The target is the archaeal KEOPS complex Pcc1-like subunit: MAGALEANSTIELTFRNFETARIVHDSLKPEELLPKGTRVEVKINLRKNNLSLDINAKDTAALRATINSFLRWVAVARDMTKV

Starting antibody Fv, with each chain numbered sequentially: VH: QVQLVQSGAEVKKPGSSVKVSCKASGGSLNKYTIGWVRQAPGQGLEWVGSVIPKLEVLNYARKFQGRVTITADKSSNIAYMELTSLRFEDTAVYYCARSDEWKEKGGELEFSHDLEVWGQGTTVTVSS VL: QSALTQPPSASGSPGQSVTISCTGTYNDVADFDLVSWYQQHAGKVPKLMIFEVSKRPSGVPDRFSGSKSGNTASLTVSGLQAEDEADYYCSSFLLSSFHYVFGGGTKLTVL

The two are predicted to dock like this:
């Protein structure tokens, strides 16, 4: 039944302001180039306050795991901008 | 266990704005997704929007885009929903609700998206 | 645009089982893996009964069960009791948008 990448999503995260979105984007851009596992592709785009992620994963479980990893990195990026 | 207490009922005129508060007690809002859901008289549940305070990420239902602003103040542990340009059809009970606590497992942040705990609701009446 | 369709009513006699359906318009399986069910008695706040299709929060009796097949989720209430009379809403959290969508609700009557 399945093709190479069976689950896909475009996720938009809206941040309070552009500076926050940019800092998060810049912190996460390198992760786009080194996707986890051989069957996951992630593209990250910044537009104003929005960070857009195009995720293609082998199945729903991989999609959920990728989303959770990304959100963890967003949390880490936010922590780095606070102190 | 974190509970949610909302501000009191509001009577508003068309064209005005309302700001509903949702205070968490017993723990930090920073561990949850906070959703806002309304229910017009005799009607079903309708999602308005949500905030992920830890990430400062916001999502709004398309129907409310441009009229709603959702915020969370981590220091006071209060989330807010403000709805502007009120219409008669905005008359509803407005609920805040929180997910189960997000957990960290093996270096991964495990997200919960269910709306587990609900505030008592805030009745907003839009009347001339 | 996403929608969840529920029957407007369902009924059963005490001790019987009743199943309430919730059908989505999505073909993307990922968007239907985070289905929840809420119970709402008249004048009360909603209560989470099922999350992630089939999981029960602590304190919810095991006579409430959830399942899915394709784009249809189901809530089954077995051993029906008078206090089960309420409105039941399905909801899905759409990973593709981080949006929630609710069904129109089902009024369950215990005969």
């Amino acid at each position: 039944m399945a093709g190479a990448l069976e689950a896909n999503s475009t996720i938009e995260l809206t941040f309070r302001n552009f500076e926050t979105a940019r800092i998060v984007h810049d912190s996460l851009k390198p992760e786009e180039l080194l996707p986890k596992g051989t069957r996951v592709e992630v593209k990250i785009n910044l537009r104003k306050n929005n960070l857009s992620l195009d995720i293609n994963a082998k199945d729903t479980a991989a999609l959920r795991a990728t989303i959770n990893s990304f959100l963890r990195w967003v949390a880490v990026a936010r922590d780095m901008t606070k102190v | 266990q974190v509970q949610l207490v909302q501000s009191g009922a509001e009577v508003k005129k068309p064209g005005s704005s309302v700001k509903v508060s949702c205070k968490a007690s017993g723990g930090s809002l920073n561990k949850y997704t906070i959703g806002w859901v309304r229910q017009a008289p005799g009607q079903g549940l309708e999602w308005v929007g949500s905030v992920i305070p830890k990430l400062e990420v916001l999502n709004y239902a398309r129907k409310f885009q441009g009229r709603v602003t959702i915020t969370a103040d981590k220091s006071s542990n209060i989330a807010y929903m403000e709805l502007t340009s009120l219409r008669f059809e905005d008359t509803a009970v407005y609920y805040c609700a929180r997910s189960d606590e997000w957990k960290e497992k093996g270096g991964e942040l495990e997200f919960s998206h269910d709306l587990e705990v609900w505030g008592q609701g805030t009745t907003v009446t839009v009347s001339s | 645009q996403s929608a969840l369709t529920q029957p407007p009513s369902a009924s059963g006699s005490p001790g019987q089982s009743v199943t309430i359906s919730c059908t989505g318009t999505y073909n993307d399986v990922a968007d239907f893996d985070l289905v929840s069910w809420y119970q709402q008695h008249a004048g009360k706040v909603p209560k989470l009964m099922i999350f992630e299709v089939s999981k029960r929060p602590s304190g919810v009796p095991d006579r409430f069960s959830g399942s899915k097949s394709g784009n249809t989720a189901s809530l089954t209430v077995s051993g029906l009791q008078a206090e089960d009379e309420a409105d039941y809403y399905c909801s899905s959290f759409l990973l593709s948008s981080f949006h929630y969508v609710f069904g129109g609700g089902t009024k369950l009557t215990v005969l």

All structures and effects here come from computational prediction, and none has been confirmed by experiment.

## Step 1

What follows from heavy p.Leu55Phe/p.Leu109Gly with light p.Asp28Glu?

Result: Predicted affinity is lower, so the starting design remains the parent sequence. Heavy Leu55 originally rests against target Leu71, Val74 and Ala75, while the other two positions make only glancing contact. The variant cannot be placed reliably, leaving its contacts unknown.

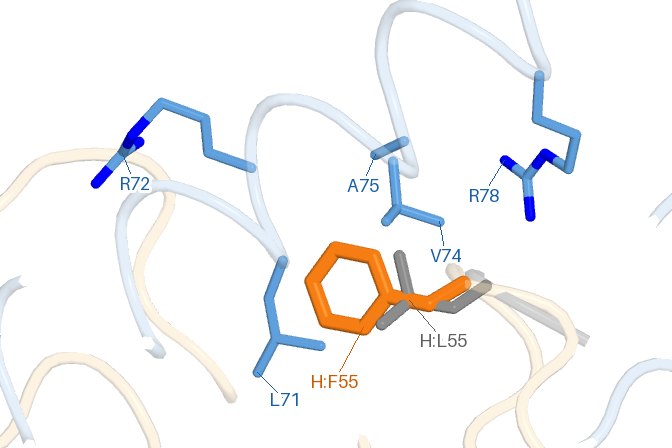
Heavy p.Leu55Phe (old side chain gray, new orange) beside target Leu71, Val74 and Ala75 (blue). Throughout, dashed lines are the polar contacts of just the one model drawn; the discussion ignores those that don't recur across predictions.

## Step 2

How does heavy p.Glu108Trp/p.Leu109Tyr with light p.Ser96Gln fare?

Result: It comes out far behind in the prediction. All three original residues skim the target, the heavy pair near target Arg72. No dependable binding orientation emerges, possibly because the larger replacements crowd the interface.

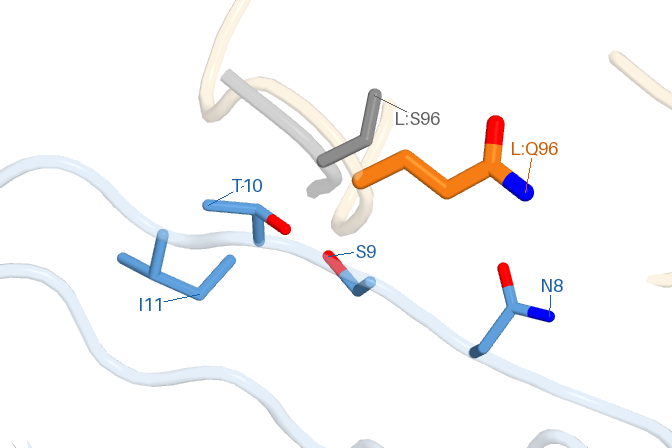
Light p.Ser96Gln beside target Ser9 and Thr10.

## Step 3

What about heavy p.Leu58Gln/p.Leu109His with light p.Leu95Lys?

Result: The modelled interface deteriorates sharply, and the placement becomes uncertain. Light Leu95 lies against target Arg64 and Ile67, so lysine may bring like charges together.

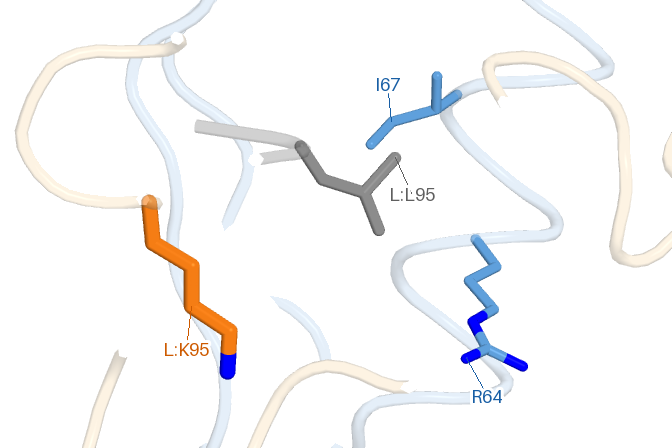
Light p.Leu95Lys, overlaid on the parent pose, near target Arg64 and Ile67.

## Step 4

What does heavy p.Gly107Phe/p.Phe111Pro with light p.Phe98Tyr do?

Result: Predicted affinity is higher, and this becomes the parent sequence. The substituted positions themselves lose contacts: heavy 107 its backbone hydrogen bond to target Arg72, heavy 111 its packing against target Asn68, and light 98 its contact with target Leu71.

The gains lie nearby. Heavy Glu104 forms a salt bridge with target Arg72, while target Asn68 meets heavy Glu108 and bonds backbone to backbone with heavy Leu109. Removing glycine and adding proline both restrict a backbone, so CDR-H3 may settle into a better-fitting shape.

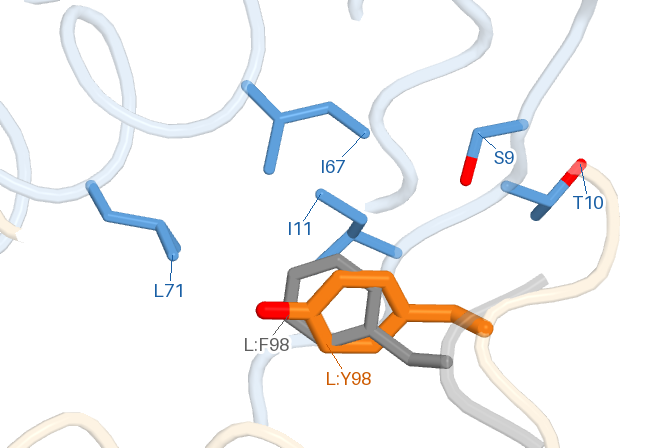
Light p.Phe98Tyr near target Ile11, Ile67 and Leu71, with the old binder overlaid on the new pose.

## Step 5

Where does heavy p.Leu58Tyr/p.Glu104Gln/p.Phe107Leu lead?

Result: The combination is computed to be unfavorable. Heavy Tyr58 adds a backbone hydrogen bond with target Thr14 and reaches target Phe15, while heavy 107 stays peripheral. Heavy Gln104 still touches target Arg72 but cannot form the salt bridge, a loss that may outweigh the gains.

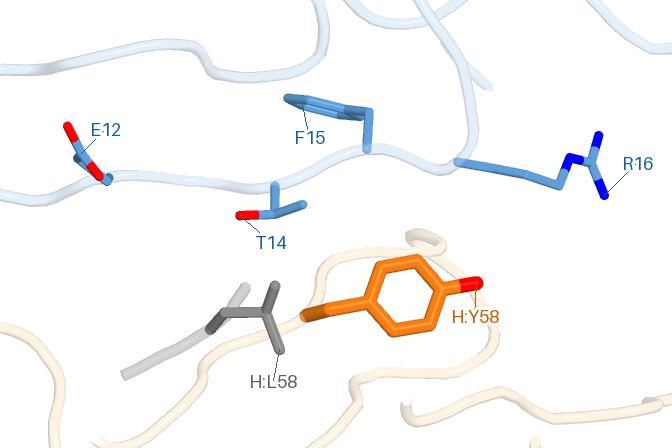
Heavy p.Leu58Tyr beside target Thr14 and Phe15.

## Step 6

How does heavy p.Leu55Phe/p.Val57Ile/p.Leu109Phe compare?

Result: It is expected to reduce affinity. Heavy Ile57 gains target Ile11 and Leu71, but heavy Phe55 trades target Val74 for a backbone hydrogen bond to target Arg78. Heavy Phe109 leans on target Asn68, giving up the backbone bond there and the packing against target Leu71 and Arg72.

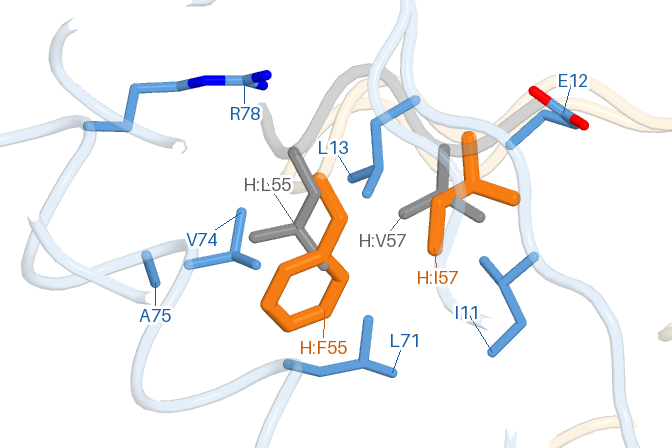
Heavy p.Leu55Phe/p.Val57Ile near target Leu13, Leu71 and Val74.

## Step 7

What happens with heavy p.Leu55Arg/p.Gly106Ile/p.Leu109Ile?

Result: Predicted affinity is much lower, with no trustworthy arrangement of the complex. Arginine probably suits the nonpolar patch under heavy Leu55 poorly. The two branched isoleucines might also disturb the loop backbone that bonds to target Asn68.

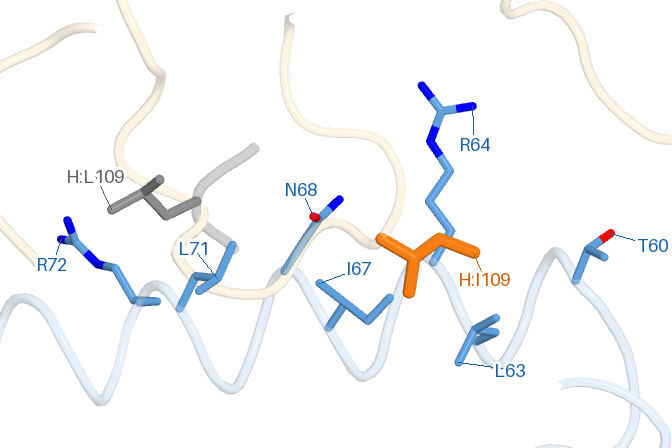
Heavy p.Leu109Ile, overlaid on the parent pose, near target Asn68, Leu71 and Arg72.

## Step 8

And heavy p.Glu108Arg with light p.Leu95Arg/p.Ser96Asp?

Result: This set is computed to be strongly unfavorable. In the parent sequence, heavy Glu108 contacts target Ala65 and Asn68, and light Leu95 contacts target Arg64. Light Arg95 could repel that arginine, though the variant's placement is too uncertain to tell.

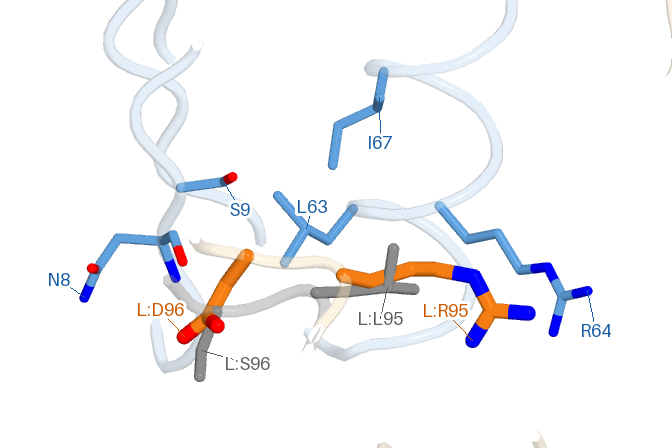
Light p.Leu95Arg/p.Ser96Asp, overlaid on the parent pose, near target Ser9 and Arg64.

## Step 9

What comes of heavy p.Leu55Tyr/p.Asn59Met with light p.Ser96Tyr?

Result: The modelled interface deteriorates. Light Tyr96 reaches target Leu63, and heavy Met59 grazes target Glu12 and Leu13. Heavy Tyr55 keeps target Ala75 but loses Leu71 and Val74, suggesting that a flat ring fits this helix less well than leucine.

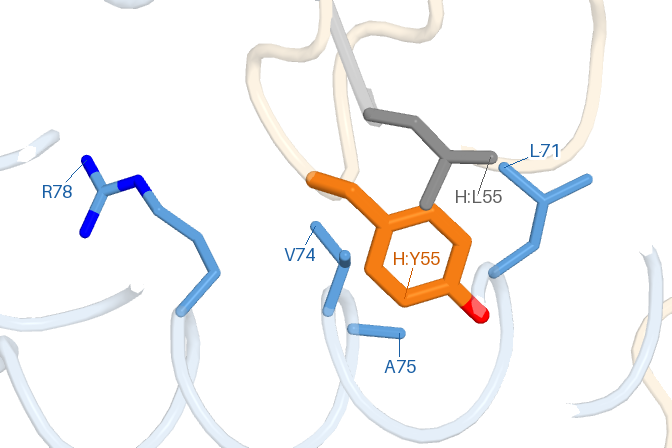
Heavy p.Leu55Tyr beside target Leu71, Val74 and Ala75.

## Step 10

What is the effect of heavy p.Gly106Glu/p.Glu108Ser/p.Leu109Gln?

Result: The variant comes out behind in the prediction. Heavy Gln109 preserves leucine's contacts and adds target Ala75, and heavy 106 remains marginal. The cost may come from the shorter heavy Ser108 losing target Ala65, or from heavy Glu110 losing its salt bridge to target Arg64.

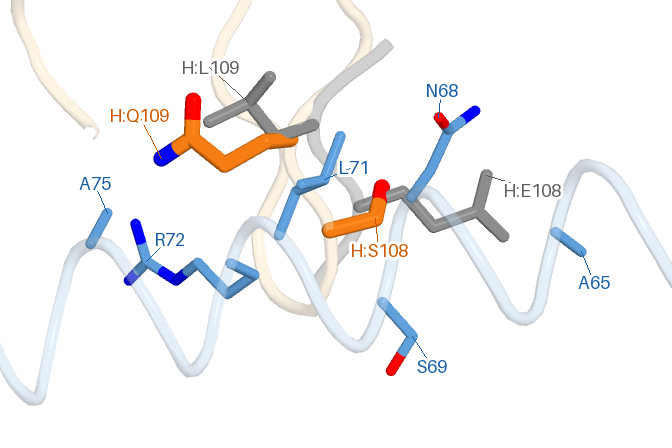
Heavy p.Glu108Ser/p.Leu109Gln near target Ala65, Asn68 and Ala75.

## Step 11

How does heavy p.Leu55Glu with light p.Leu34Val/p.Leu95Gly perform?

Result: It is expected to reduce affinity greatly, and no reliable binding mode appears. Plausibly, heavy Glu55 puts a charge on a hydrophobic patch, while light Gly95 removes the side chain that rests on target Arg64.

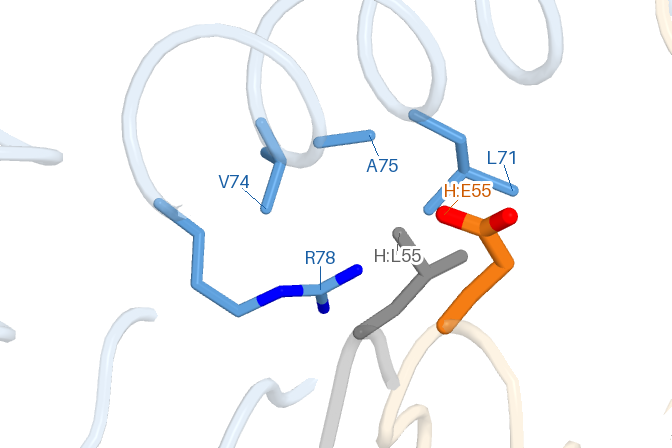
Heavy p.Leu55Glu beside target Leu71, Val74 and Ala75.

## Step 12

What does heavy p.Glu108Ile/p.Leu109Phe/p.Glu110Arg bring?

Result: The modelled interface improves, making this the parent sequence. The binder shifts, and heavy Phe109 covers target Leu71, Arg72 and Ala75 without the backbone bond to target Asn68. Heavy Ile108 only brushes the target, heavy Arg110 has no lasting contact, and the salt bridges from heavy 104 and 110 disappear.

Meanwhile, heavy Leu55 gains target Leu13 and a backbone hydrogen bond to target Arg78, and heavy Tyr60 meets target Thr14. The benefit may come from this repositioning. Heavy Phe109 also appears in step 6, so it cannot take the credit alone.

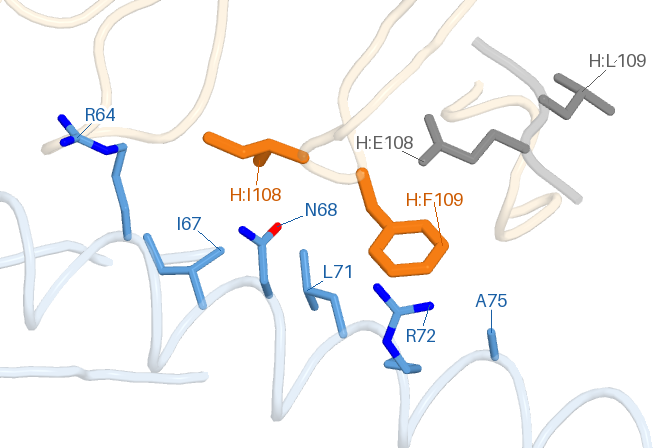
Heavy p.Glu108Ile/p.Leu109Phe near target Asn68, Leu71 and Arg72, with the old binder overlaid on the new pose.

## Step 13

What about heavy p.Val57Ser/p.Leu58Asn/p.Ile108Gln?

Result: Predicted affinity is far lower, and the binding geometry is unresolved. Heavy Val57 normally sits against target Leu13 and Phe15, beside the backbone bond from heavy Leu58 to target Thr14. Small, polar serine probably covers that hydrophobic surface poorly.

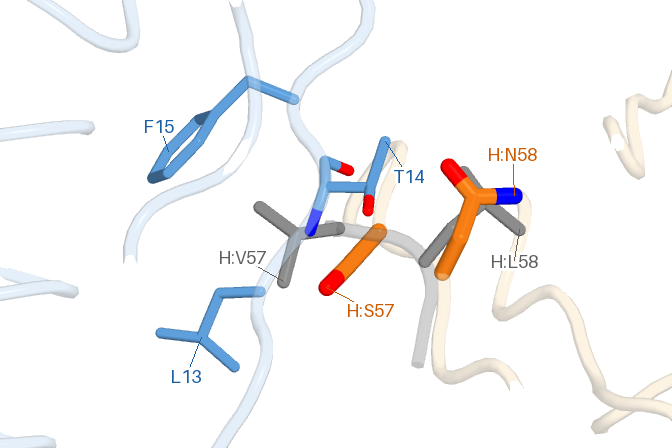
Heavy p.Val57Ser/p.Leu58Asn, overlaid on the parent pose, near target Leu13, Thr14 and Phe15.

## Step 14

How does heavy p.Val57Ile/p.Ile108Glu/p.Asp114Glu turn out?

Result: The modelled interface deteriorates greatly. Heavy Ile57 keeps target Leu13 but loses Phe15, and neither new glutamate engages steadily. The binder moves, breaking the links from heavy Glu56 to target Lys82 and from heavy Asn59 to target Glu12. Heavy Lys74 also approaches the like-charged target Arg78.

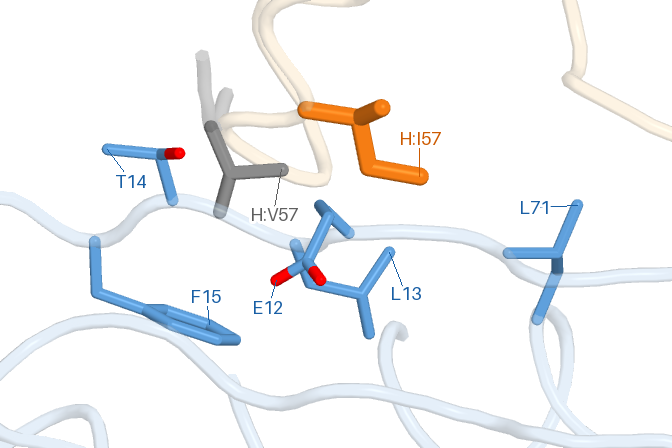
Heavy p.Val57Ile beside target Leu13 and Phe15.

## Step 15

What follows from heavy p.Glu56Asp/p.Leu58Tyr with light p.Leu95Phe?

Result: These substitutions come out far behind in the prediction. Both new heavy residues engage target Arg16, but heavy Asp56 loses the salt bridge to target Lys82. Reduced hydrophobic packing may matter too: light 95 leaves target Leu63, heavy Leu55 leaves target Leu13, and heavy Phe109 leaves target Ala75.

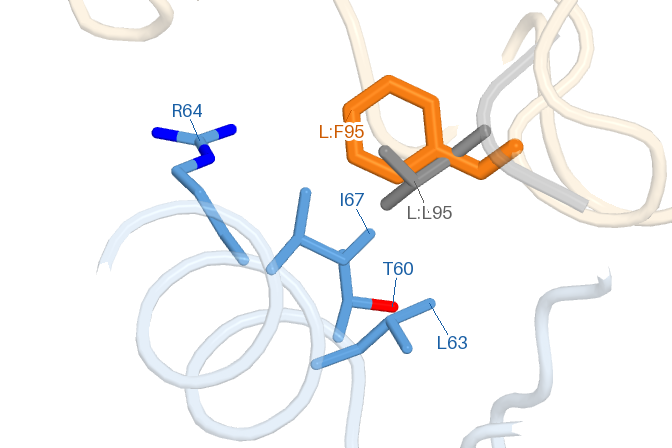
Light p.Leu95Phe beside target Leu63, Arg64 and Ile67.

## Step 16

What does light p.Asn27Ile/p.Phe32Leu/p.Ser96Gly do?

Result: Predicted affinity is essentially unchanged, and the parent sequence is kept. Light 27 and 32 lack stable contacts before and after, and light Gly96 retains the backbone bond to target Thr10, which needs no side chain. Contacts elsewhere with target Leu63 and Ala75 lapse without evident cost.

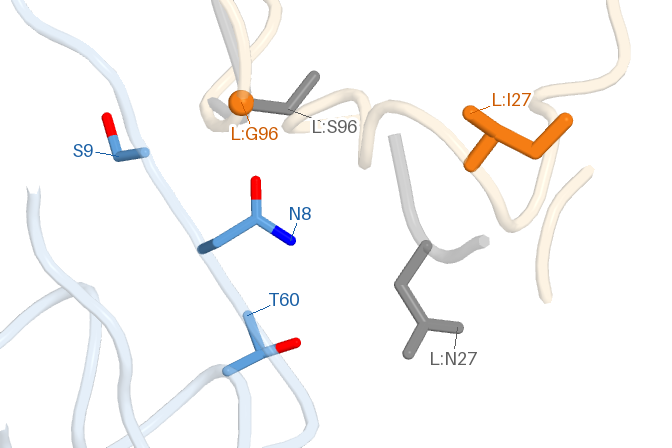
Light p.Asn27Ile/p.Ser96Gly with target Asn8, Ser9 and Thr60.

## What does this target want from a binder?

The best design combines steps 4 and 12 and comes out far ahead of the start in the prediction, with moderate confidence in its interface: VH: QVQLVQSGAEVKKPGSSVKVSCKASGGSLNKYTIGWVRQAPGQGLEWVGSVIPKLEVLNYARKFQGRVTITADKSSNIAYMELTSLRFEDTAVYYCARSDEWKEKGFIFRPSHDLEVWGQGTTVTVSS VL: QSALTQPPSASGSPGQSVTISCTGTYNDVADFDLVSWYQQHAGKVPKLMIFEVSKRPSGVPDRFSGSKSGNTASLTVSGLQAEDEADYYCSSFLLSSYHYVFGGGTKLTVL

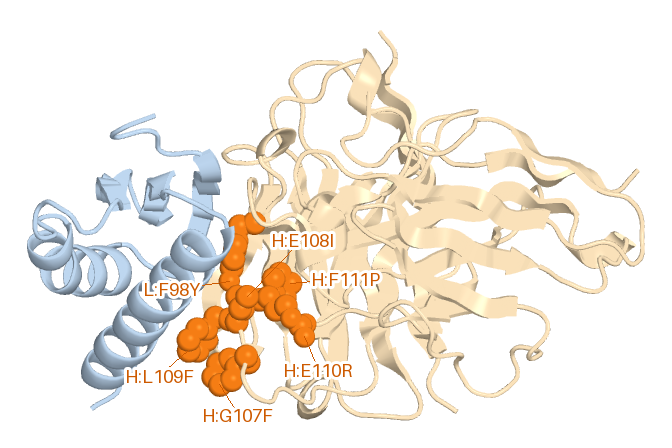
The final complex, target pale blue and binder pale orange, with side chains that differ from the start as orange spheres.

The predictions favor hydrophobic cover across the target's helix and strand. Heavy Leu55 lies on target Leu13, Leu71, Val74 and Ala75, heavy Val57 on target Leu13 and Phe15, and light Tyr98 on target Ile11, Ile67 and Leu71. Heavy Phe109 extends this cover, although its value seems to depend on the surrounding sequence.

Around that core, the favored design pairs heavy Glu56 with target Arg78 and Lys82, heavy Arg62 with target Glu12, and light Asp31 with target Arg64. Backbone bonds join heavy 58 to target Thr14 and light 96 to target Thr10.

The predictions argue against aromatic or charged residues at heavy 55, serine or isoleucine at heavy 57, and basic residues, glycine or phenylalanine in place of light Leu95. Because every substitution comes in a group, these preferences remain inferences.